# Design review: a minibinder against a Roadblock/LAMTOR2 domain-containing protein

Target, a Roadblock/LAMTOR2 domain-containing protein: MDVSKTEGMVNRLREMQTASPEIEASAVVSVDGLIIASALPAEVEEDRVSAMSAAMLSLGDRIAMELGRGGLEQVYIRGDHGYVILSSIGEEAVLTALAREGAKLGLVFLEMRRAAKDLERILG

Starting design, an 85-residue minibinder: MVVVIVIGGKNPEILKKIRRAFERLAEITDDDEDKDFYRFLASLAEYKMKNPDKGAVFVVVEVDDDDDEEKAEIFREIARLSREL

Structure prediction before any mutation:
């Protein structure tokens, strides 16, 4: 991975979080579970986000395949303290975001789709 | 209860039923954040109706059965419908 591509992705993640302050953290994770880029606060462990994102992508694909619907576009997990949102980046990576409770999900949806398209272009 | 809802497939009649069911959930809940969430889920069903070639959207939510049996039954119906897509 070109270092300037990694920096471009980190900048795009930061732009997403600035545009949607409800997004508290985000990362780009390969389908193998490796973090490609991240904009995470220091208290969030990178390895935890990475492992969770890979597991959720795999689970989503399995469910979609069983129901005959094809691949995954997004996963929303609503918990007690907010949301974990996964959006596919092409076929090789996942955009994962941690959004606070009370987030305006319509706006988050739109921004994450825009970011995923931009990140796919950066990944090439 | 953990409910997994898959908004996918190509059957617009089932997607329309799912949208209406989320709209009903929004009508019967008092909590403003839950209303906004259910309205967002209805909009995802409509988005998929308008974008049949896009991939599936998965929603995983914990529903407290003790709070409202009507809400829980609507969630079970949505889960059943999503499996028929």
């Amino acid at each position: 991975m070109d270092v300037s591509k990694t920096e471009g992705m980190v900048n795009r993640l930061r732009e997403m979080q600035t545009a949607s302050p409800e997004i508290e953290a985000s990362a780009v994770v390969s389908v193998d579970g490796l973090i490609i880029a991240s904009a995470l606060p220091a208290e969030v462990e990178e390895d935890r986000v990475s492992a969770m994102s890979a597991a959720m992508l795999s689970l989503g694909d399995r469910i979609a395949m069983e129901l005959g619907r094809g691949g995954l576009e997004q996963v929303y997990i609503r918990g007690d303290h907010g949301y974990v949102i996964l959006s596919s980046i092409g076929e090789e990576a996942v955009l994962t975001a941690l959004a606070r409770e009370g987030a305006k999900l319509g706006l988050v949806f739109l921004e994450m789709r825009r970011a995923a398209k931009d990140l796919e272009r950066i990944l090439g | 209860m953990v409910v997994v809802i898959v908004i996918g497939g190509k059957n617009p009649e089932i997607l329309k039923k799912i949208r209406r069911a989320f709209e009903r959930l929004a009508e019967i809940t008092d909590d403003d954040e839950d209303k906004d969430f259910y309205r967002f889920l209805a909009s995802l069903a409509e988005y998929k109706m308008k974008n049949p070639d896009k991939g599936a959207v998965f929603v995983v939510v914990e529903v407290d059965d003790d709070d409202d049996e009507e809400k829980a039954e609507i969630f079970r119906e949505i889960a059943r419908l999503s499996r028929e897509l």

The site centred on the target strand running from Q74 to R78, which paired with the binder's second strand through backbone hydrogen bonds. On one side, the binder's second helix covered target Y76, Y83, L105, G106 and F109. On the other, binder F58 reached a nonpolar patch around target I63, L72 and V75. All structures and binding outcomes here were computed, and none was measured. Mutations always refer to the binder.

1. F37I/F40I/Y47F/A56E changed three helix residues and one strand residue. F37 had touched target R78, Y83 and L105, and F40 had covered target Y76, L105, G106 and F109. Y47 had hydrogen-bonded to target E73, while A56 paired with the target backbone. When these mutations entered the starting design, predicted binding declined sharply. No reliable pose emerged. Losing two broad aromatic rings may have hurt, but the four effects could not be separated.

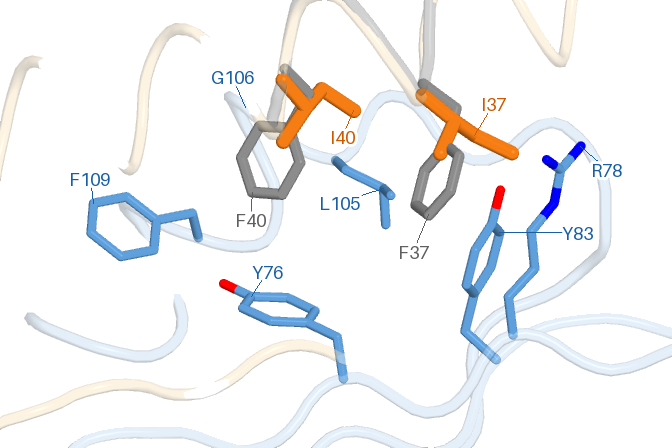
F40I and F37I laid onto the earlier pose near target Y76, R78, L105 and F109, with old side chains gray, new ones orange and target residues blue. Throughout, dashed lines are the polar contacts of just the one model drawn; only those that persist from model to model count as bonds in the text.

2. E33L/V57I altered a helix glutamate lying near the like charge of target E101 and a strand valine resting on target Q74 and Y76. The variant improved predicted binding over the starting design and was carried forward. L33 lay against target E101, and I57 additionally reached target E73. Relief of repulsion and fuller packing could each have contributed.

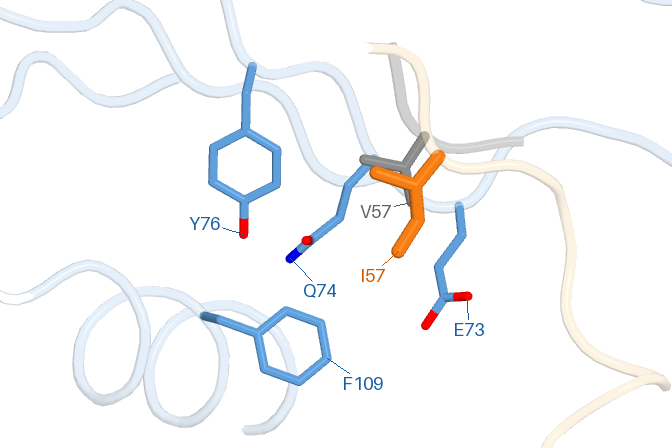
V57I beside target E73, Q74, Y76 and F109.

3. F58A/V60T changed the pairing strand, where F58 had contacted target I63, E66, L72 and V75, and V60 had contacted target L59 and I77. Predicted binding was essentially unchanged from the best design so far, and the variant was set aside. A58 kept its backbone bonds but packed only against target V75, while T60 touched target I77 and hydrogen-bonded to the backbone of R78. The ring at 58 appeared dispensable, at least alongside T60.

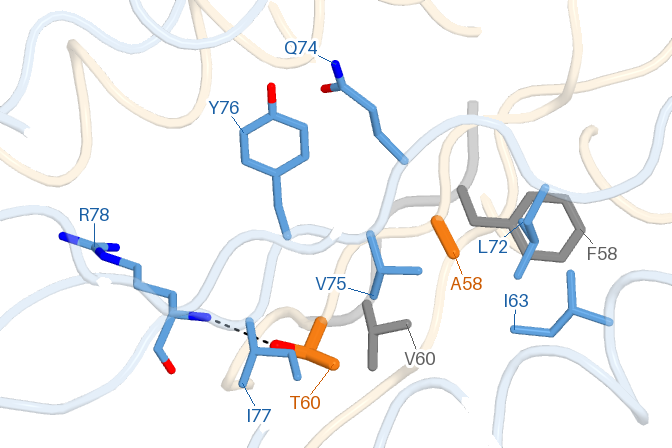
F58A and V60T near target I63, L72, V75, I77 and R78.

4. G55A/F58R replaced a loop glycine that grazed target G71, L72 and E73, along with the phenylalanine on the target I63 patch. Incorporating them greatly reduced predicted affinity, so neither was kept. The complex could not be modelled with confidence. A charge on that nonpolar patch was a plausible cause, though the loop might also have needed glycine's flexibility.

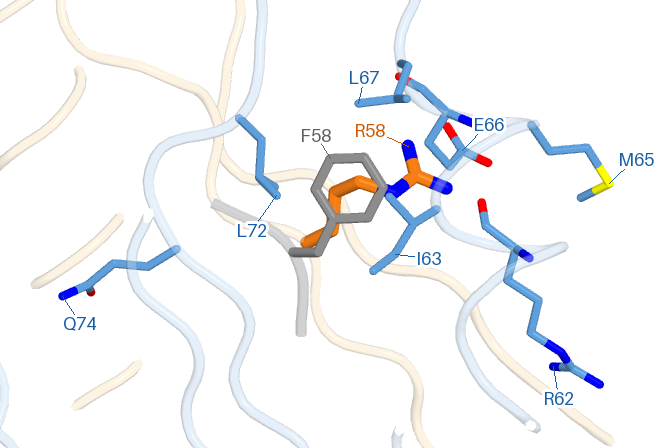
F58R laid onto the earlier pose near target I63, E66, L67 and L72.

5. F58K/R83I changed the same phenylalanine and a third-helix arginine with no lasting target contact. The predicted outcome was a large loss of affinity, and the variant was dropped. Again no dependable pose was found. With alanine tolerated earlier, this suggested that burying a charge at 58 cost more than losing the ring, although R83I was not tested alone.

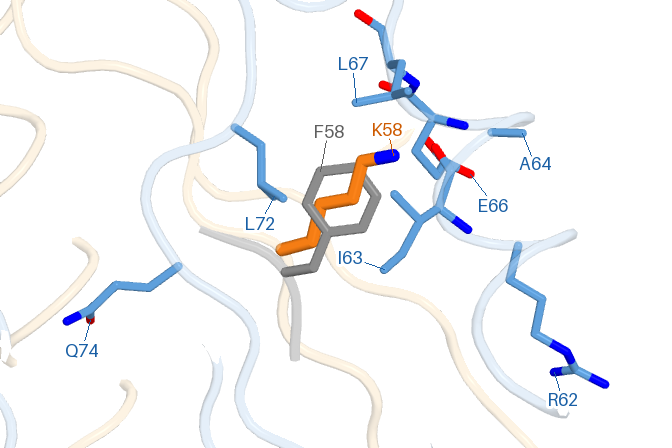
F58K laid onto the earlier pose near target I63, A64, L67 and L72.

6. F58I/V60I revisited the strand residues facing target I63 and I77. When both entered the best design so far, predicted binding improved, and both were retained. I58 contacted target G60, I63, L72 and V75, I60 rested on target I77, and the backbone pairing held. Isoleucine is nonpolar and branched near the backbone, which favors strands, so the pair may have suited both the binder's fold and the target's surface.

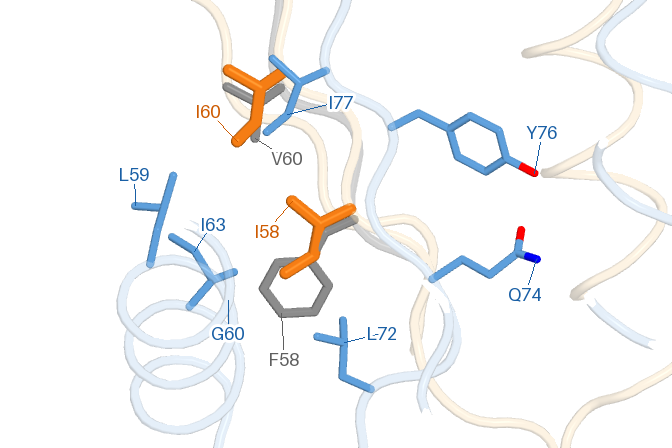
F58I and V60I among target G60, I63, L72, Y76 and I77.

7. F40K/I57S replaced the ring covering target Y76, L105, G106 and F109 and the isoleucine on target Q74 and Y76. The variant cut predicted binding severely and was discarded. It gave no trustworthy pose. Both mutations removed nonpolar cover from target Y76, a likely but unisolated cause.

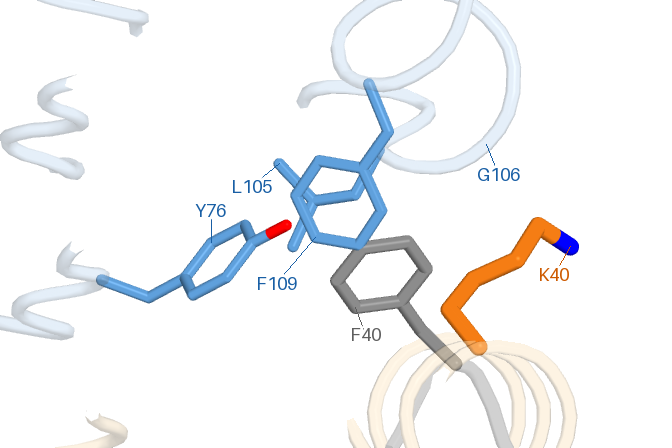
F40K beside target Y76, L105, G106 and F109.

8. F40A/A56N changed that ring again, plus the alanine whose backbone bonded to target G71, E73 and Q74. The computed change in binding was a large decrease, so the best design so far stood. Of the ring's partners, A40 reached only target F109, and binder Y47 lost its packing on target E73 and F109. N56 added contacts with target R69 and the backbone of G70, which apparently could not offset the poorer helix packing.

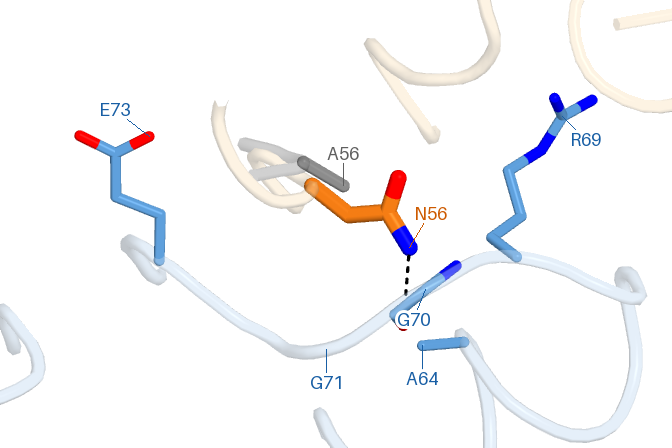
A56N near target R69, G70, G71 and E73.

9. F37D/Y47D/I60Y/V61M altered both helix and strand. F37 had lain on target R78, Y83 and L105, Y47 on target E73 and F109, I60 on target I77, and V61 on target R78. Incorporating the set lowered predicted affinity steeply, and it was not kept. D37 formed a salt bridge with target R78 and hydrogen bonds to target Y83 and L105, while Y60 and M61 stayed in contact. However, D47 lost touch with the target, and binder F40 and L44 left target Y76. The new polar bonds probably did not repay the lost aromatic packing.

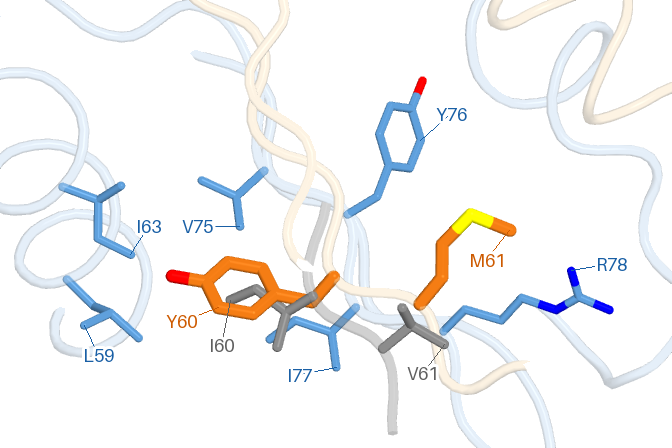
I60Y and V61M beside target L59, Y76, I77 and R78.

10. L44F/I60K replaced a helix leucine on target Y76 and F109 and the strand isoleucine on target I77. The prediction was a heavy loss of affinity, and the variant was abandoned. No convincing complex was obtained. Crowding at 44 or a partly buried charge at 60 could have been responsible.

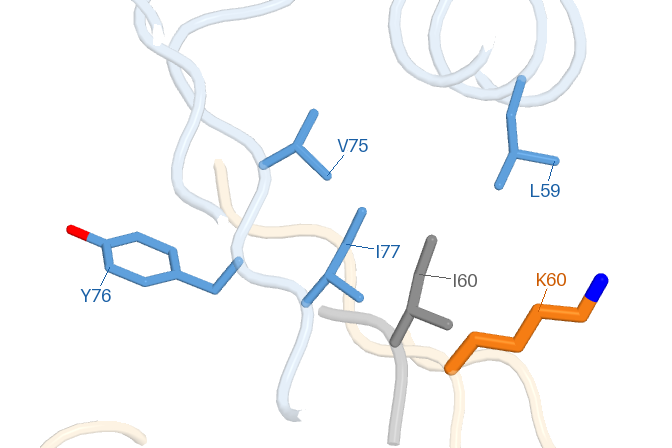
I60K laid onto the earlier pose near target L59, V75, Y76 and I77.

11. I14A/V61Y changed a first-helix residue with no persistent target contact and the valine against target R78. With these mutations, predicted binding improved, and the variant became the best design so far. Y61 still lay on target R78, and binder V59 gained contact with target Y76 as binder L44 lost it. An aromatic ring can stack well against arginine, though an indirect effect of A14 remained possible.

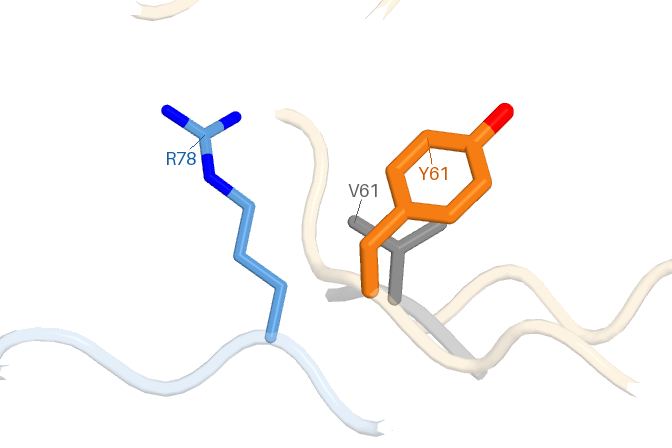
V61Y beside target R78.

12. I58W/V59F enlarged neighbouring strand residues, the first on target G60, I63, L72 and V75, the second on target Y76. The variant reduced predicted binding markedly and was left behind. Both rings kept the same partners, while binder V6 lost target L67. The contacts explained little, although the added bulk may have strained the fit.

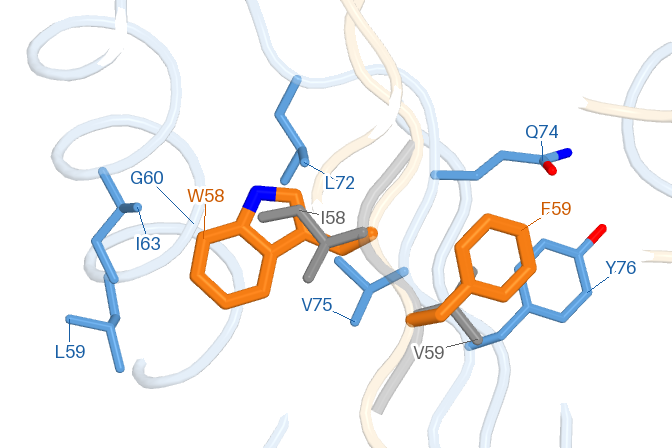
I58W and V59F among target G60, I63, L72, V75 and Y76.

13. E62A/S82N changed a glutamate near the like charge of target D80 and a serine whose backbone bonded to target R69. Computed binding showed no real change, and the variant was not adopted. A62 made no stable contact, and N82 kept the backbone bond. The repulsion had probably been minor.

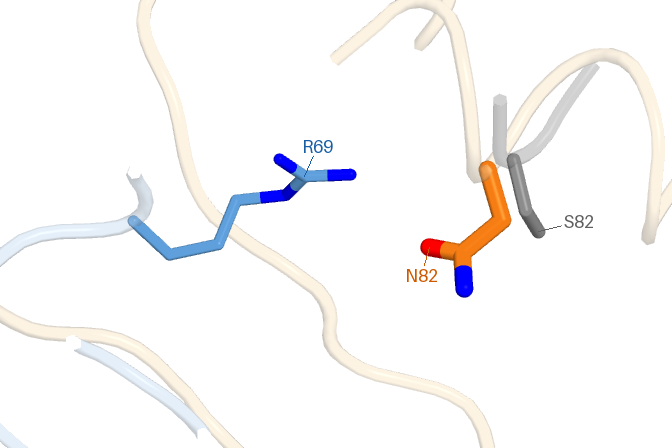
S82N next to target R69.

14. K54A/S82N paired the same serine mutation with replacement of a loop lysine near positively charged target R113. Incorporating them left predicted affinity about level, so the best design so far remained. A54 only brushed target E73, and N82 again bonded to target R69. This like-charge pair also seemed to matter little.

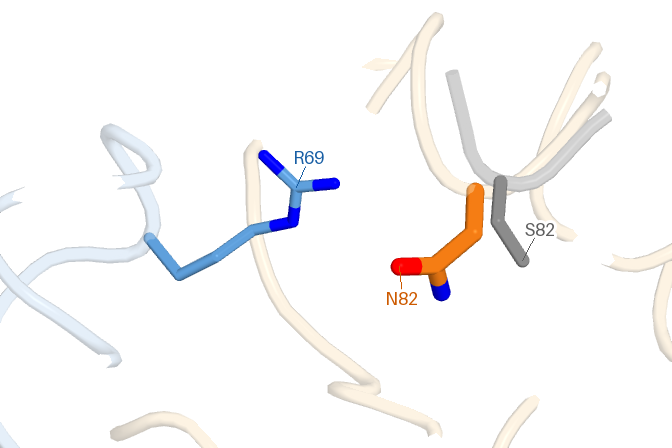
S82N and target R69.

15. L33M/A56G changed the leucine on target E101 and the alanine at the start of the strand pairing. The predicted outcome was no appreciable change in affinity, and neither was carried forward. M33 retained its contact, while G56 kept its backbone bonds and added another to target R69. Binder K48 also gained a salt bridge with target E73, but the extra contacts brought no evident benefit.

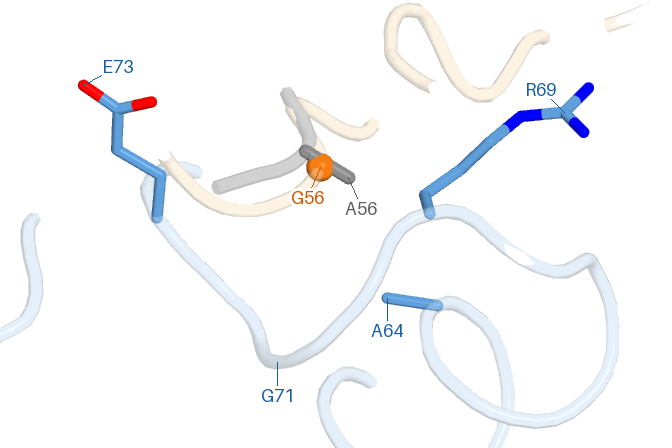
A56G near target A64, R69, G71 and E73.

16. S43M/Y61W/E62Q/S82N changed a helix serine without a steady target contact, the tyrosine on target R78, the glutamate near target D80 and the serine bonded to target R69. When these entered the best design so far, predicted binding improved, and they were kept. M43 newly contacted target F109, W61 lay on target R78, Q62 had no regular partner, and N82 preserved the backbone bond. Since E62A/S82N had been neutral, M43 and W61 were the likelier contributors.

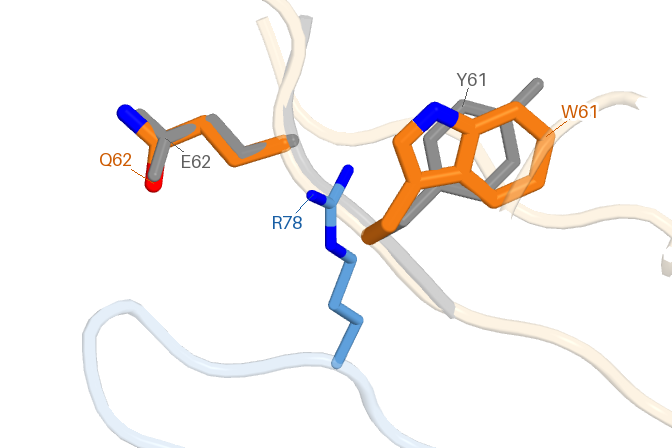
Y61W and E62Q with target R78.

Variant 16 was the best overall, with a confidently modelled interface and far better predicted binding than the start. It carried I14A/E33L/S43M/V57I/F58I/V60I/V61W/E62Q/S82N.

Final design: MVVVIVIGGKNPEALKKIRRAFERLAEITDDDLDKDFYRFLAMLAEYKMKNPDKGAIIVIWQVDDDDDEEKAEIFREIARLNREL

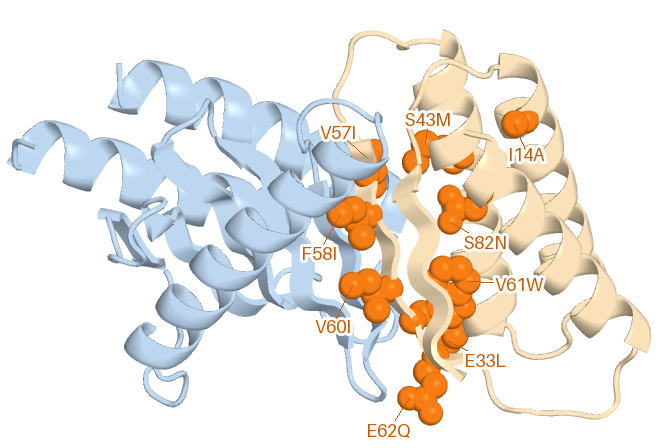
The final complex, with the target pale blue, the binder pale orange and side chains that differ from the start shown as orange spheres.

Mutations always came in groups, so preferences at individual positions remained inferences. The predictions favored a binder strand paired with target Q74 to R78, with a small residue at binder position 56, isoleucines at 57, 58 and 60, and an aromatic ring at 61 against target R78. On the binder helix, they favored keeping F37, F40, L44 and Y47 over the target's Y76, L105 and F109 surface, with methionine added at 43 and a nonpolar residue at 33. They disfavored variants with charges at binder 37, 40, 47, 58 or 60, a smaller side chain at 40, or bulky rings at both 58 and 59. Extra polar bonds and removal of the charges at binder 54 and 62 offered little predicted gain compared with well-fitted nonpolar packing.